Designing a minibinder against the sulfur carrier protein ThiS

This site on ThiS from Marinomonas mixes exposed hydrophobic side chains with charged residues and open backbone groups. A binder must cover the greasy parts without stranding polar atoms that would otherwise hydrogen-bond to water.

Target sequence: MKIMLNDAPYEFTGKTLEDLVIELDKSQQGIAIALNQQVIPKSLWCSTGLDEQSLVFIFESIAGG

Starting binder, a helical protein of 81 residues: NNNGNLSKEEQIAEDLLEFIDILEQYIARVKSKTVRKKLKREAKETRRSLKKDYTKSALKRYMKLLGEIFAVVKKYVFAAQ

Backbone model:
Amino acid sequence: MKIMLNDAPYEFTGKTLEDLVIELDKSQQGIAIALNQQVIPKSLWCSTGLDEQSLVFIFESIAGG
Amino acid sequence: NNNGNLSKEEQIAEDLLEFIDILEQYIARVKSKTVRKKLKREAKETRRSLKKDYTKSALKRYMKLLGEIFAVVKKYVFAAQ
Repeated sequence: MKIMLNDAPYEFTGKTLEDLVIELDKSQQGIAIALNQQVIPKSLWCSTGLDEQSLVFIFESIAGG
Repeated sequence: NNNGNLSKEEQIAEDLLEFIDILEQYIARVKSKTVRKKLKREAKETRRSLKKDYTKSALKRYMKLLGEIFAVVKKYVFAAQ
């Protein structure tokens, strides 16, 4: 499926935000995700599905990171 | 002191508190003093509210509010380059 990741098109092959974090090979510590202008806490990533045209923003802790 | 684990709402609240910590790092990079002070105040108020009230409806409201704060931060830190 094609999503928007940090304002850029991204070809995503998984289903959930947790799948996306794994596909991007990111530490789950010190990252934050917003989906369609709503913050999605870590405990909901595994149950938060993406679809075509999902707007995903991932940003990482700057300090101590 | 506890029943062995956090409730779902408590876990969400803890995750949102961590999100606010990360967001505040980006708020500090906003060069406009007026905008930075406003965003800092909103983040502080949201953190205080989260510690007092984390019902399902409140948590949904905080998720949306924090998303709106991030959208402003995004304009000043990420997209203004």

All structures and binding changes here are computed from modelled interfaces, not measured. Mutated residues belong to the binder, and the partners they touch belong to the target. Each variant is made from the running best, initially the starting binder, and its mutations are kept only where stated.

1. Q: Glu18 forms a salt bridge with target Lys42, while Ile22 and Tyr26 lie against target Phe59 and its surroundings. Is the Glu18Gly, Ile22Arg, Tyr26His, Lys64Gly variant better, worse or the same for binding? A: Worse, by prediction. Arg22 hydrogen-bonds to Ser61 but leaves Gly30, Ile31, Ala32 and Phe59, and His26 lacks tyrosine's bond to the Glu60 backbone. Lost packing probably contributes.

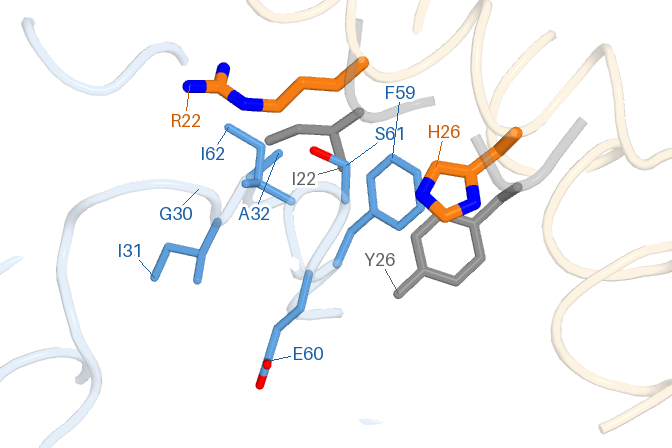
Ile22Arg and Tyr26His near target Ala32, Phe59 and Ser61, with old side chains gray, new ones orange and target residues blue. Each close-up shows one of several predicted models, with close polar atoms joined by dashes; some don't hold up in repeat predictions, and the text doesn't count them.

2. Q: Tyr26 touches Phe59, Glu60 and Ile62, and Lys74 pairs with Asp7. Do Tyr26Met, Lys60Tyr and Lys74Glu damage the interface? A: Yes, predicted binding suffers. Met26 keeps only Phe59, and Glu74 brings a negative charge close to Asp7. Repulsion and reduced coverage are both plausible causes.

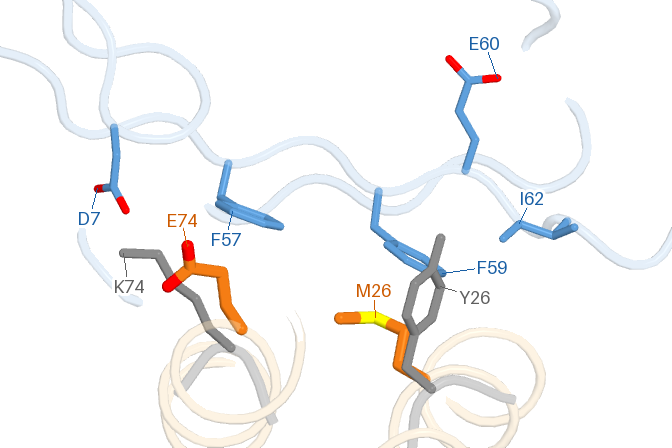
Tyr26Met and Lys74Glu with target Asp7, Phe57, Phe59 and Glu60.

3. Q: Gln25 hydrogen-bonds along the target's Ser61 to Ala63, Leu66 touches Val39, and Phe70 covers Phe57 and Phe59. Do Lys8Val, Gln25Tyr, Leu66Ser and Phe70Leu give a better, worse or equivalent binder? A: A worse one in the model. Tyr25 meets only Ile62, Ser66 stays on Val39, and Leu70 loses Phe57. Shrinking the hydrophobic side chains may be part of the cost.

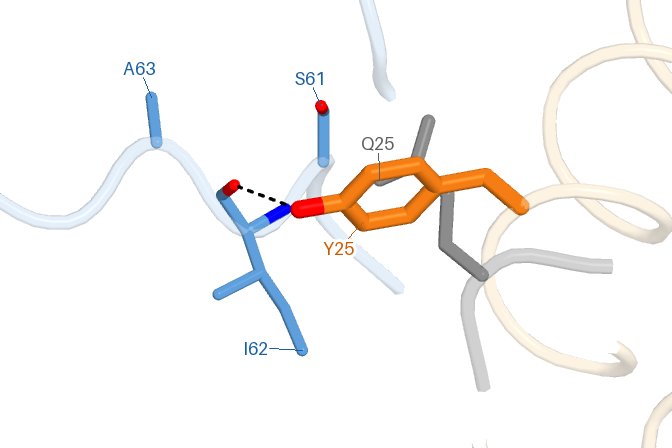
Gln25Tyr beside target Ser61, Ile62 and Ala63.

4. Q: Asp15 hydrogen-bonds to Lys42 and Ser43 at the start of a target helix, and Leu16 rests on Pro41. Do Asp15Tyr, Leu16Ile and Glu68Asp reduce affinity? A: Yes, predicted affinity falls sharply. Tyr15 spreads over Ile40, Pro41, Lys42 and Trp45 without those bonds, and Ile16 loses its contact. The bulky ring may disturb how the binder's first helix sits.

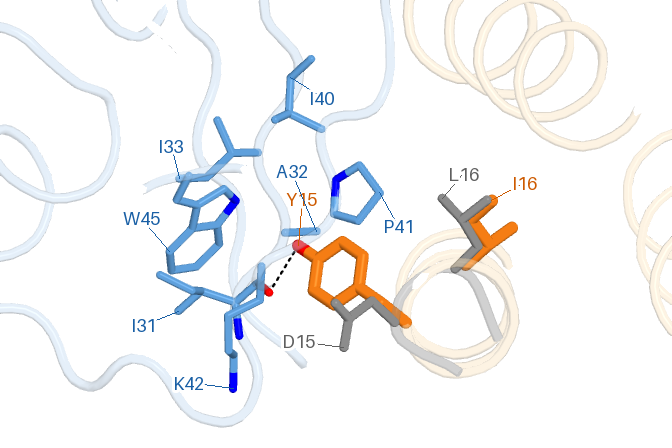
Asp15Tyr and Leu16Ile near target Ile40, Pro41, Lys42 and Trp45.

5. Q: Tyr26 bonds to the Glu60 backbone, Met63 covers Gln38, Val39 and Pro41, and Gly67 only grazes the target. With Tyr26Met, Met63Ile and Gly67Met, is the binder stronger or weaker? A: Weaker, as computed. Met67 adds packing against Ala34 and Gln37 to Val39, but Ile63 loses Pro41 and a backbone bond to Val39, and Met26 retains just Phe59. The losses seem to outweigh the gain.

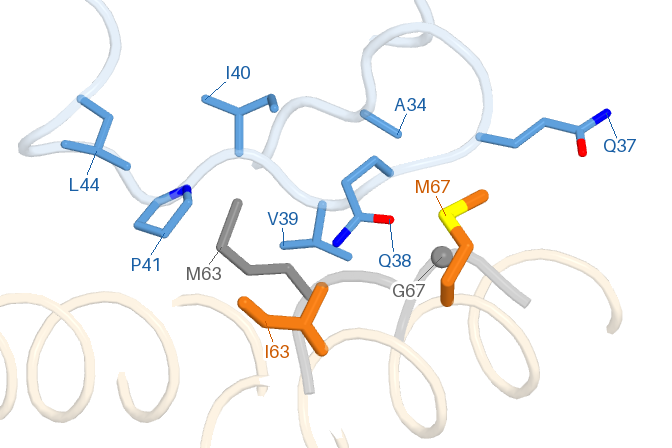
Met63Ile and Gly67Met with target Ala34, Gln38, Val39 and Pro41.

6. Q: Asp15 caps the target helix, Arg29 touches Ile62, and Lys74 pairs with Asp7. Do Asp15Asn, Arg29Tyr, Gly67Glu and Lys74Asn improve or worsen binding? A: They are predicted to worsen it. Asn15 keeps the hydrogen bonds, Tyr29 keeps Ile62, and Glu67 bonds to the Val39 backbone. Asn74 no longer engages Asp7, which is one possible cause.

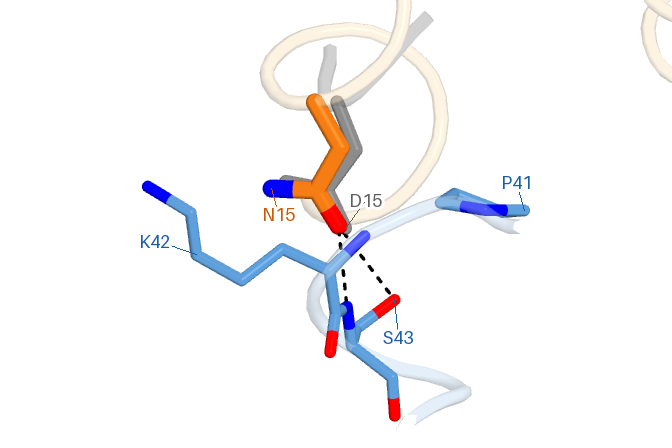
Asp15Asn at target Pro41, Lys42 and Ser43.

7. Q: Leu16 touches Pro41, Glu18 pairs with Lys42, and Tyr26 lies across Phe59, Glu60 and Ile62. Is the Leu16Ala, Glu18Asp, Tyr26Arg, Lys64Gln variant better, worse or the same as the running best? A: Far worse, by prediction. The model cannot place this binder reliably, so there are no contacts to explain the drop.

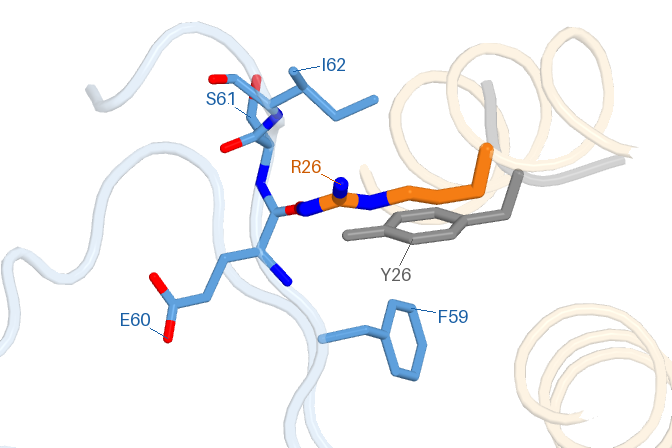
Tyr26Arg with target Phe59, Glu60, Ser61 and Ile62.

8. Q: Binder residues Ile12, Asp15 and Met63 all crowd around target Pro41. Do Ile12Trp, Asp15Glu and Met63Tyr harm the interface? A: Yes, binding is expected to suffer badly. No trustworthy bound arrangement emerges. Every replacement is larger, so overcrowding is a reasonable guess.

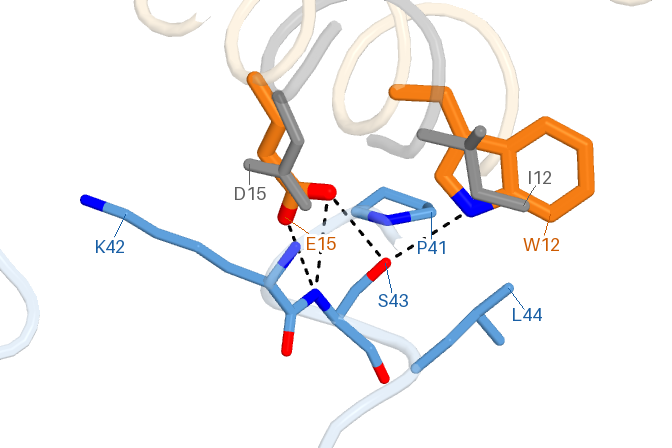
Asp15Glu and Ile12Trp with target Pro41 through Leu44.

9. Q: Asp15 and Gln25 both hydrogen-bond to the target, and Phe19 sits on Ala32, Val39 and Phe59. How do Asp15Gly, Phe19Leu and Gln25Met rate: better, worse or equivalent? A: About equivalent in the model. Gly15 and Met25 hardly reach the target, Leu19 covers Ala32, Val39 and Pro41, and binder Met63 gains Leu44. The lost hydrogen bonds may be worth little in competition with water, or the new packing may compensate.

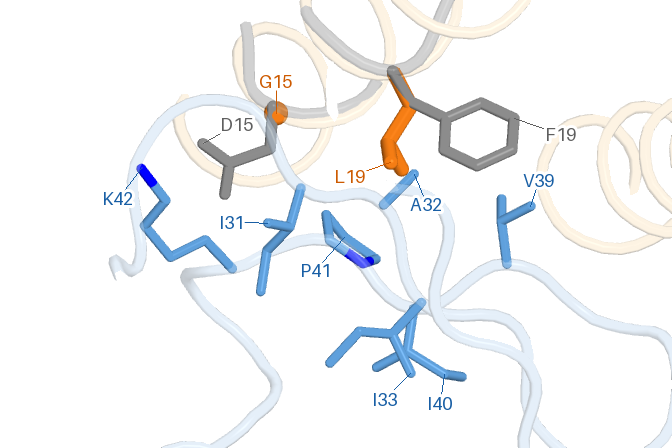
Phe19Leu and Asp15Gly near target Ala32, Val39, Pro41 and Lys42.

10. Q: Ile12 touches Pro41 and Leu44, Tyr26 bonds to Glu60, and Leu66 meets Val39. Would Ile12His, Tyr26Leu and Leu66Phe make a stronger or weaker binder? A: Much weaker, according to the prediction. The binder's placement is too uncertain to assign blame, although a leucine side chain cannot supply tyrosine's hydrogen bond.

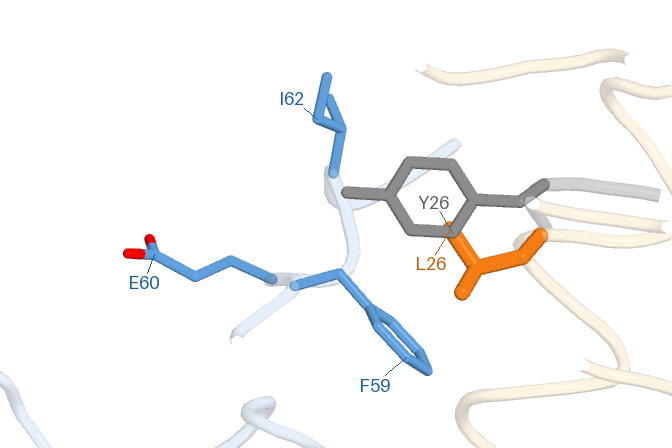
Tyr26Leu with target Phe59, Glu60 and Ile62.

11. Q: Tyr26 and Arg29 share target Ile62, while Phe70 covers Phe57 and Phe59. Do Tyr26Trp, Arg29Ser and Phe70Tyr improve or worsen binding? A: They worsen computed binding. Trp26 preserves the Glu60 backbone bond and Tyr70 adds Ala34, but Ser29 scarcely reaches Ile62. With so much retained, the contacts offer no clear explanation.

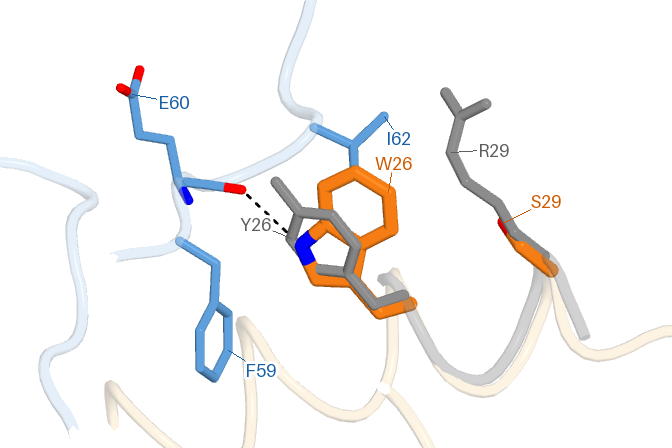
Tyr26Trp and Arg29Ser beside target Phe59, Glu60 and Ile62.

12. Q: Phe19 makes purely nonpolar contact with Ala32, Val39 and Phe59, and Met63 lies along Gln38, Val39 and Pro41. Is the Phe19Tyr, Met63Glu, Glu68Lys variant better, worse or the same? A: Better, by prediction, and it becomes the running best. Tyr19 hydrogen-bonds to Trp45 and the backbones of Ile33 and Ile40, while Glu63 bonds to Gln38. The added hydroxyl probably satisfies polar groups beside the hydrophobic patch, though its effect is not isolated.

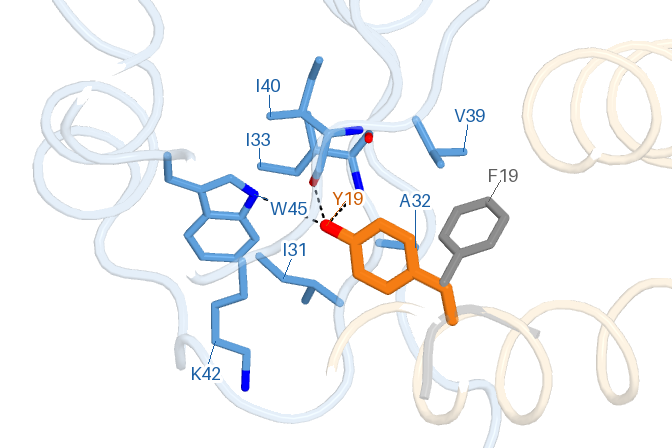
Phe19Tyr among target Ala32, Ile33, Val39, Ile40 and Trp45.

13. Q: Ile22 fits against the target's Gly30 to Ala32, Tyr26 bonds to Glu60, and Arg29 touches Ile62. Do Ile22Phe, Tyr26His and Arg29Tyr damage the interface? A: Yes, predicted binding suffers greatly. The new residues keep most of the old partners, while binder Glu18 loses a bond to Gly30 and binder Glu63 its packing against Val39. Phe22 may shift the helix, but the contacts hardly account for so large a fall.

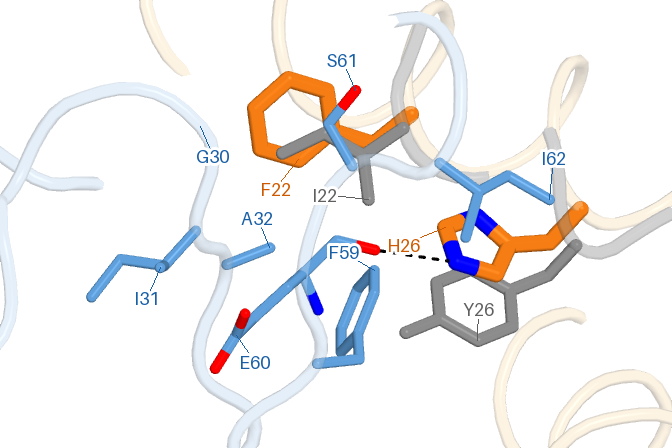
Ile22Phe and Tyr26His near target Gly30, Ala32, Phe59 and Glu60.

14. Q: Arg29 touches Ile62, Ser57 has no lasting partner, and Glu63 hydrogen-bonds to Gln38. Do Arg29Lys, Ser57Lys and Glu63Gln yield a better, worse or equivalent binder? A: Roughly equivalent, as modelled. Lys29 keeps Ile62, and Gln63 trades the Gln38 bond for one to the Val39 backbone. A negative charge at binder position 63 appears unnecessary.

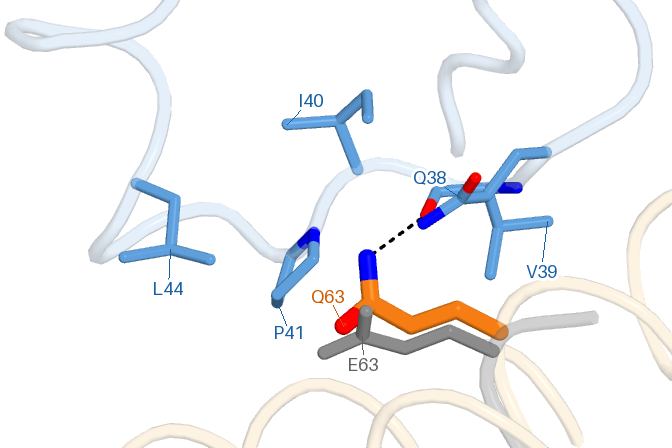
Glu63Gln alongside target Gln38, Val39 and Pro41.

15. Q: Lys8 grazes Leu44, while Thr46 and Ala71 make no consistent contact. Do Lys8Leu, Thr46Ile and Ala71Met reduce affinity? A: No, they raise predicted affinity and are carried forward. Met71 reaches Gln37, Phe57 and Phe59, whereas Leu8 stays peripheral and Ile46 has no partner. Methionine covering the exposed aromatic rings is the likeliest explanation.

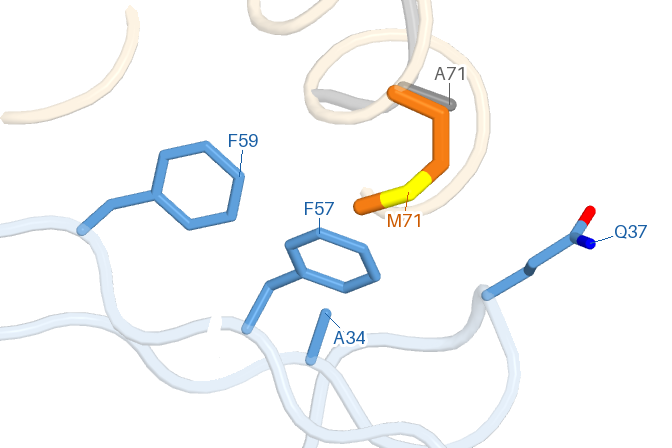
Ala71Met with target Ala34, Gln37, Phe57 and Phe59.

16. Q: Arg29 leans on Ile62, and Thr34 and Ala79 of the binder lack steady partners. With Arg29Lys, Thr34Lys and Ala79Lys, is binding stronger or weaker? A: Neither, as the prediction is comparable to before. Lys29 holds the same contact and the other new lysines do not engage the target, which probably explains the indifference.

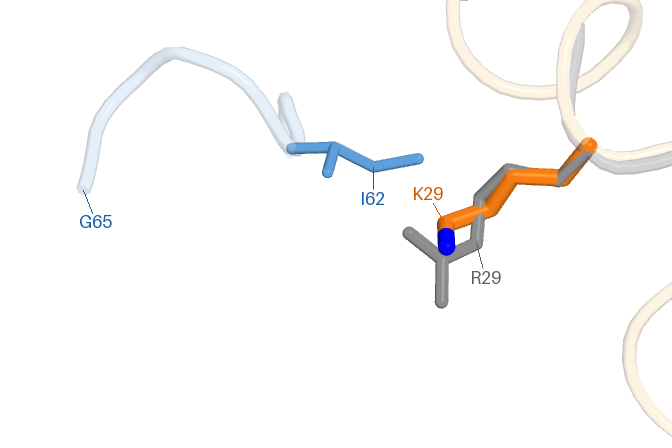
Arg29Lys near target Ile62 and Gly65.

17. Q: Lys74 forms a salt bridge with Asp7 and lies on Phe57 and Phe59. Do Asn2Pro, Ile69Ala and Lys74Tyr improve or worsen binding? A: They improve it in the model and join the running best. Tyr74 covers both rings and hydrogen-bonds to Asp7 and the Asn6 backbone, while Pro2 and Ala69 stay off the interface. Aromatic packing with a polar tip seems to more than replace the salt bridge.

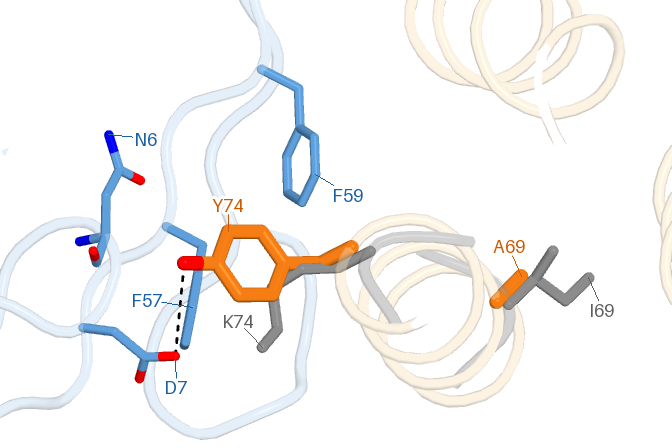
Lys74Tyr and Ile69Ala with target Asn6, Asp7, Phe57 and Phe59.

18. Q: Lys68 brushes Gln37, while binder Asn1, Leu17 and Ala79 have no stable contacts. Is the Asn1Gly, Leu17Gly, Lys68His, Ala79Lys variant better, worse or the same? A: Better, by prediction, so these mutations are kept. His68 remains marginal, and Lys79 forms a salt bridge with Asp7. Ala79Lys made no such contact in variant 16, so any benefit may depend on Lys74 having been replaced.

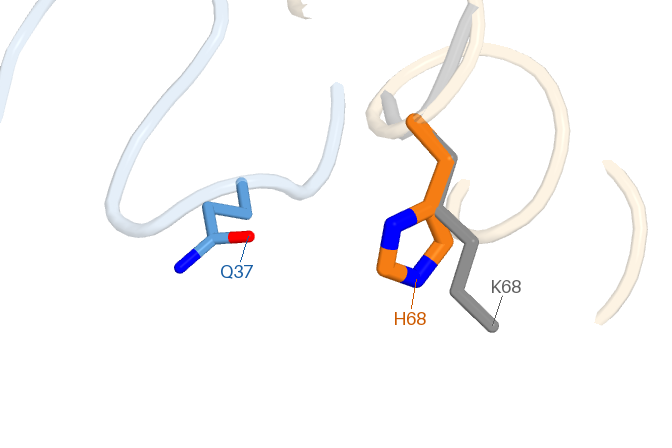
Lys68His beside target Gln37.

The overall best design combines variants 12, 15, 17 and 18. It is predicted to bind far better than the start, with a confidently modelled interface.

Final sequence: GPNGNLSLEEQIAEDLGEYIDILEQYIARVKSKTVRKKLKREAKEIRRSLKKDYTKSALKRYEKLLGHAFMVVYKYVFKAQ

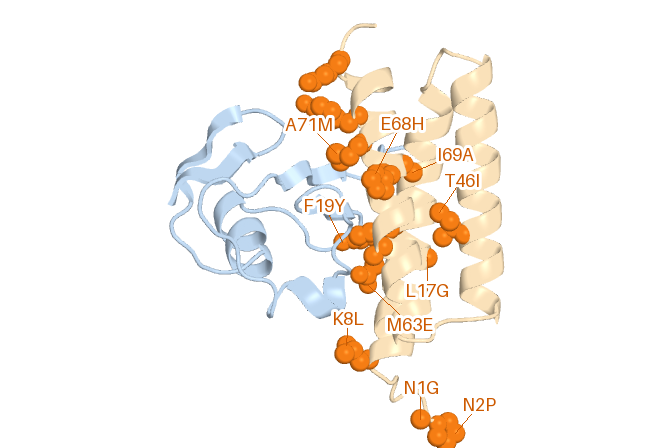
The whole final complex, with the target pale blue, the binder pale orange and side chains that differ from the start as orange spheres.

The predictions favor a binder that covers the target's Ala32, Val39, Pro41, Phe57 and Phe59 while hydrogen-bonding to the nearby backbone. Tyrosines at binder positions 19, 26 and 74 do both jobs. Around them, the binder's Ile12, Leu16, Ile22, Leu66, Phe70, Met71 and Phe78 supply hydrophobic packing. At the rim, Glu18 and Lys79 complement target Lys42 and Asp7. Binder position 63 accepts glutamate or glutamine and position 29 arginine or lysine, while the hydrogen bonds of Asp15 and Gln25 look dispensable in at least one setting.

The predictions disfavor replacing binder Tyr26 or Leu16, enlarging positions 12, 15 or 22, and putting an acid at position 74, next to target Asp7. Because every variant carries several mutations, each of these preferences is an inference.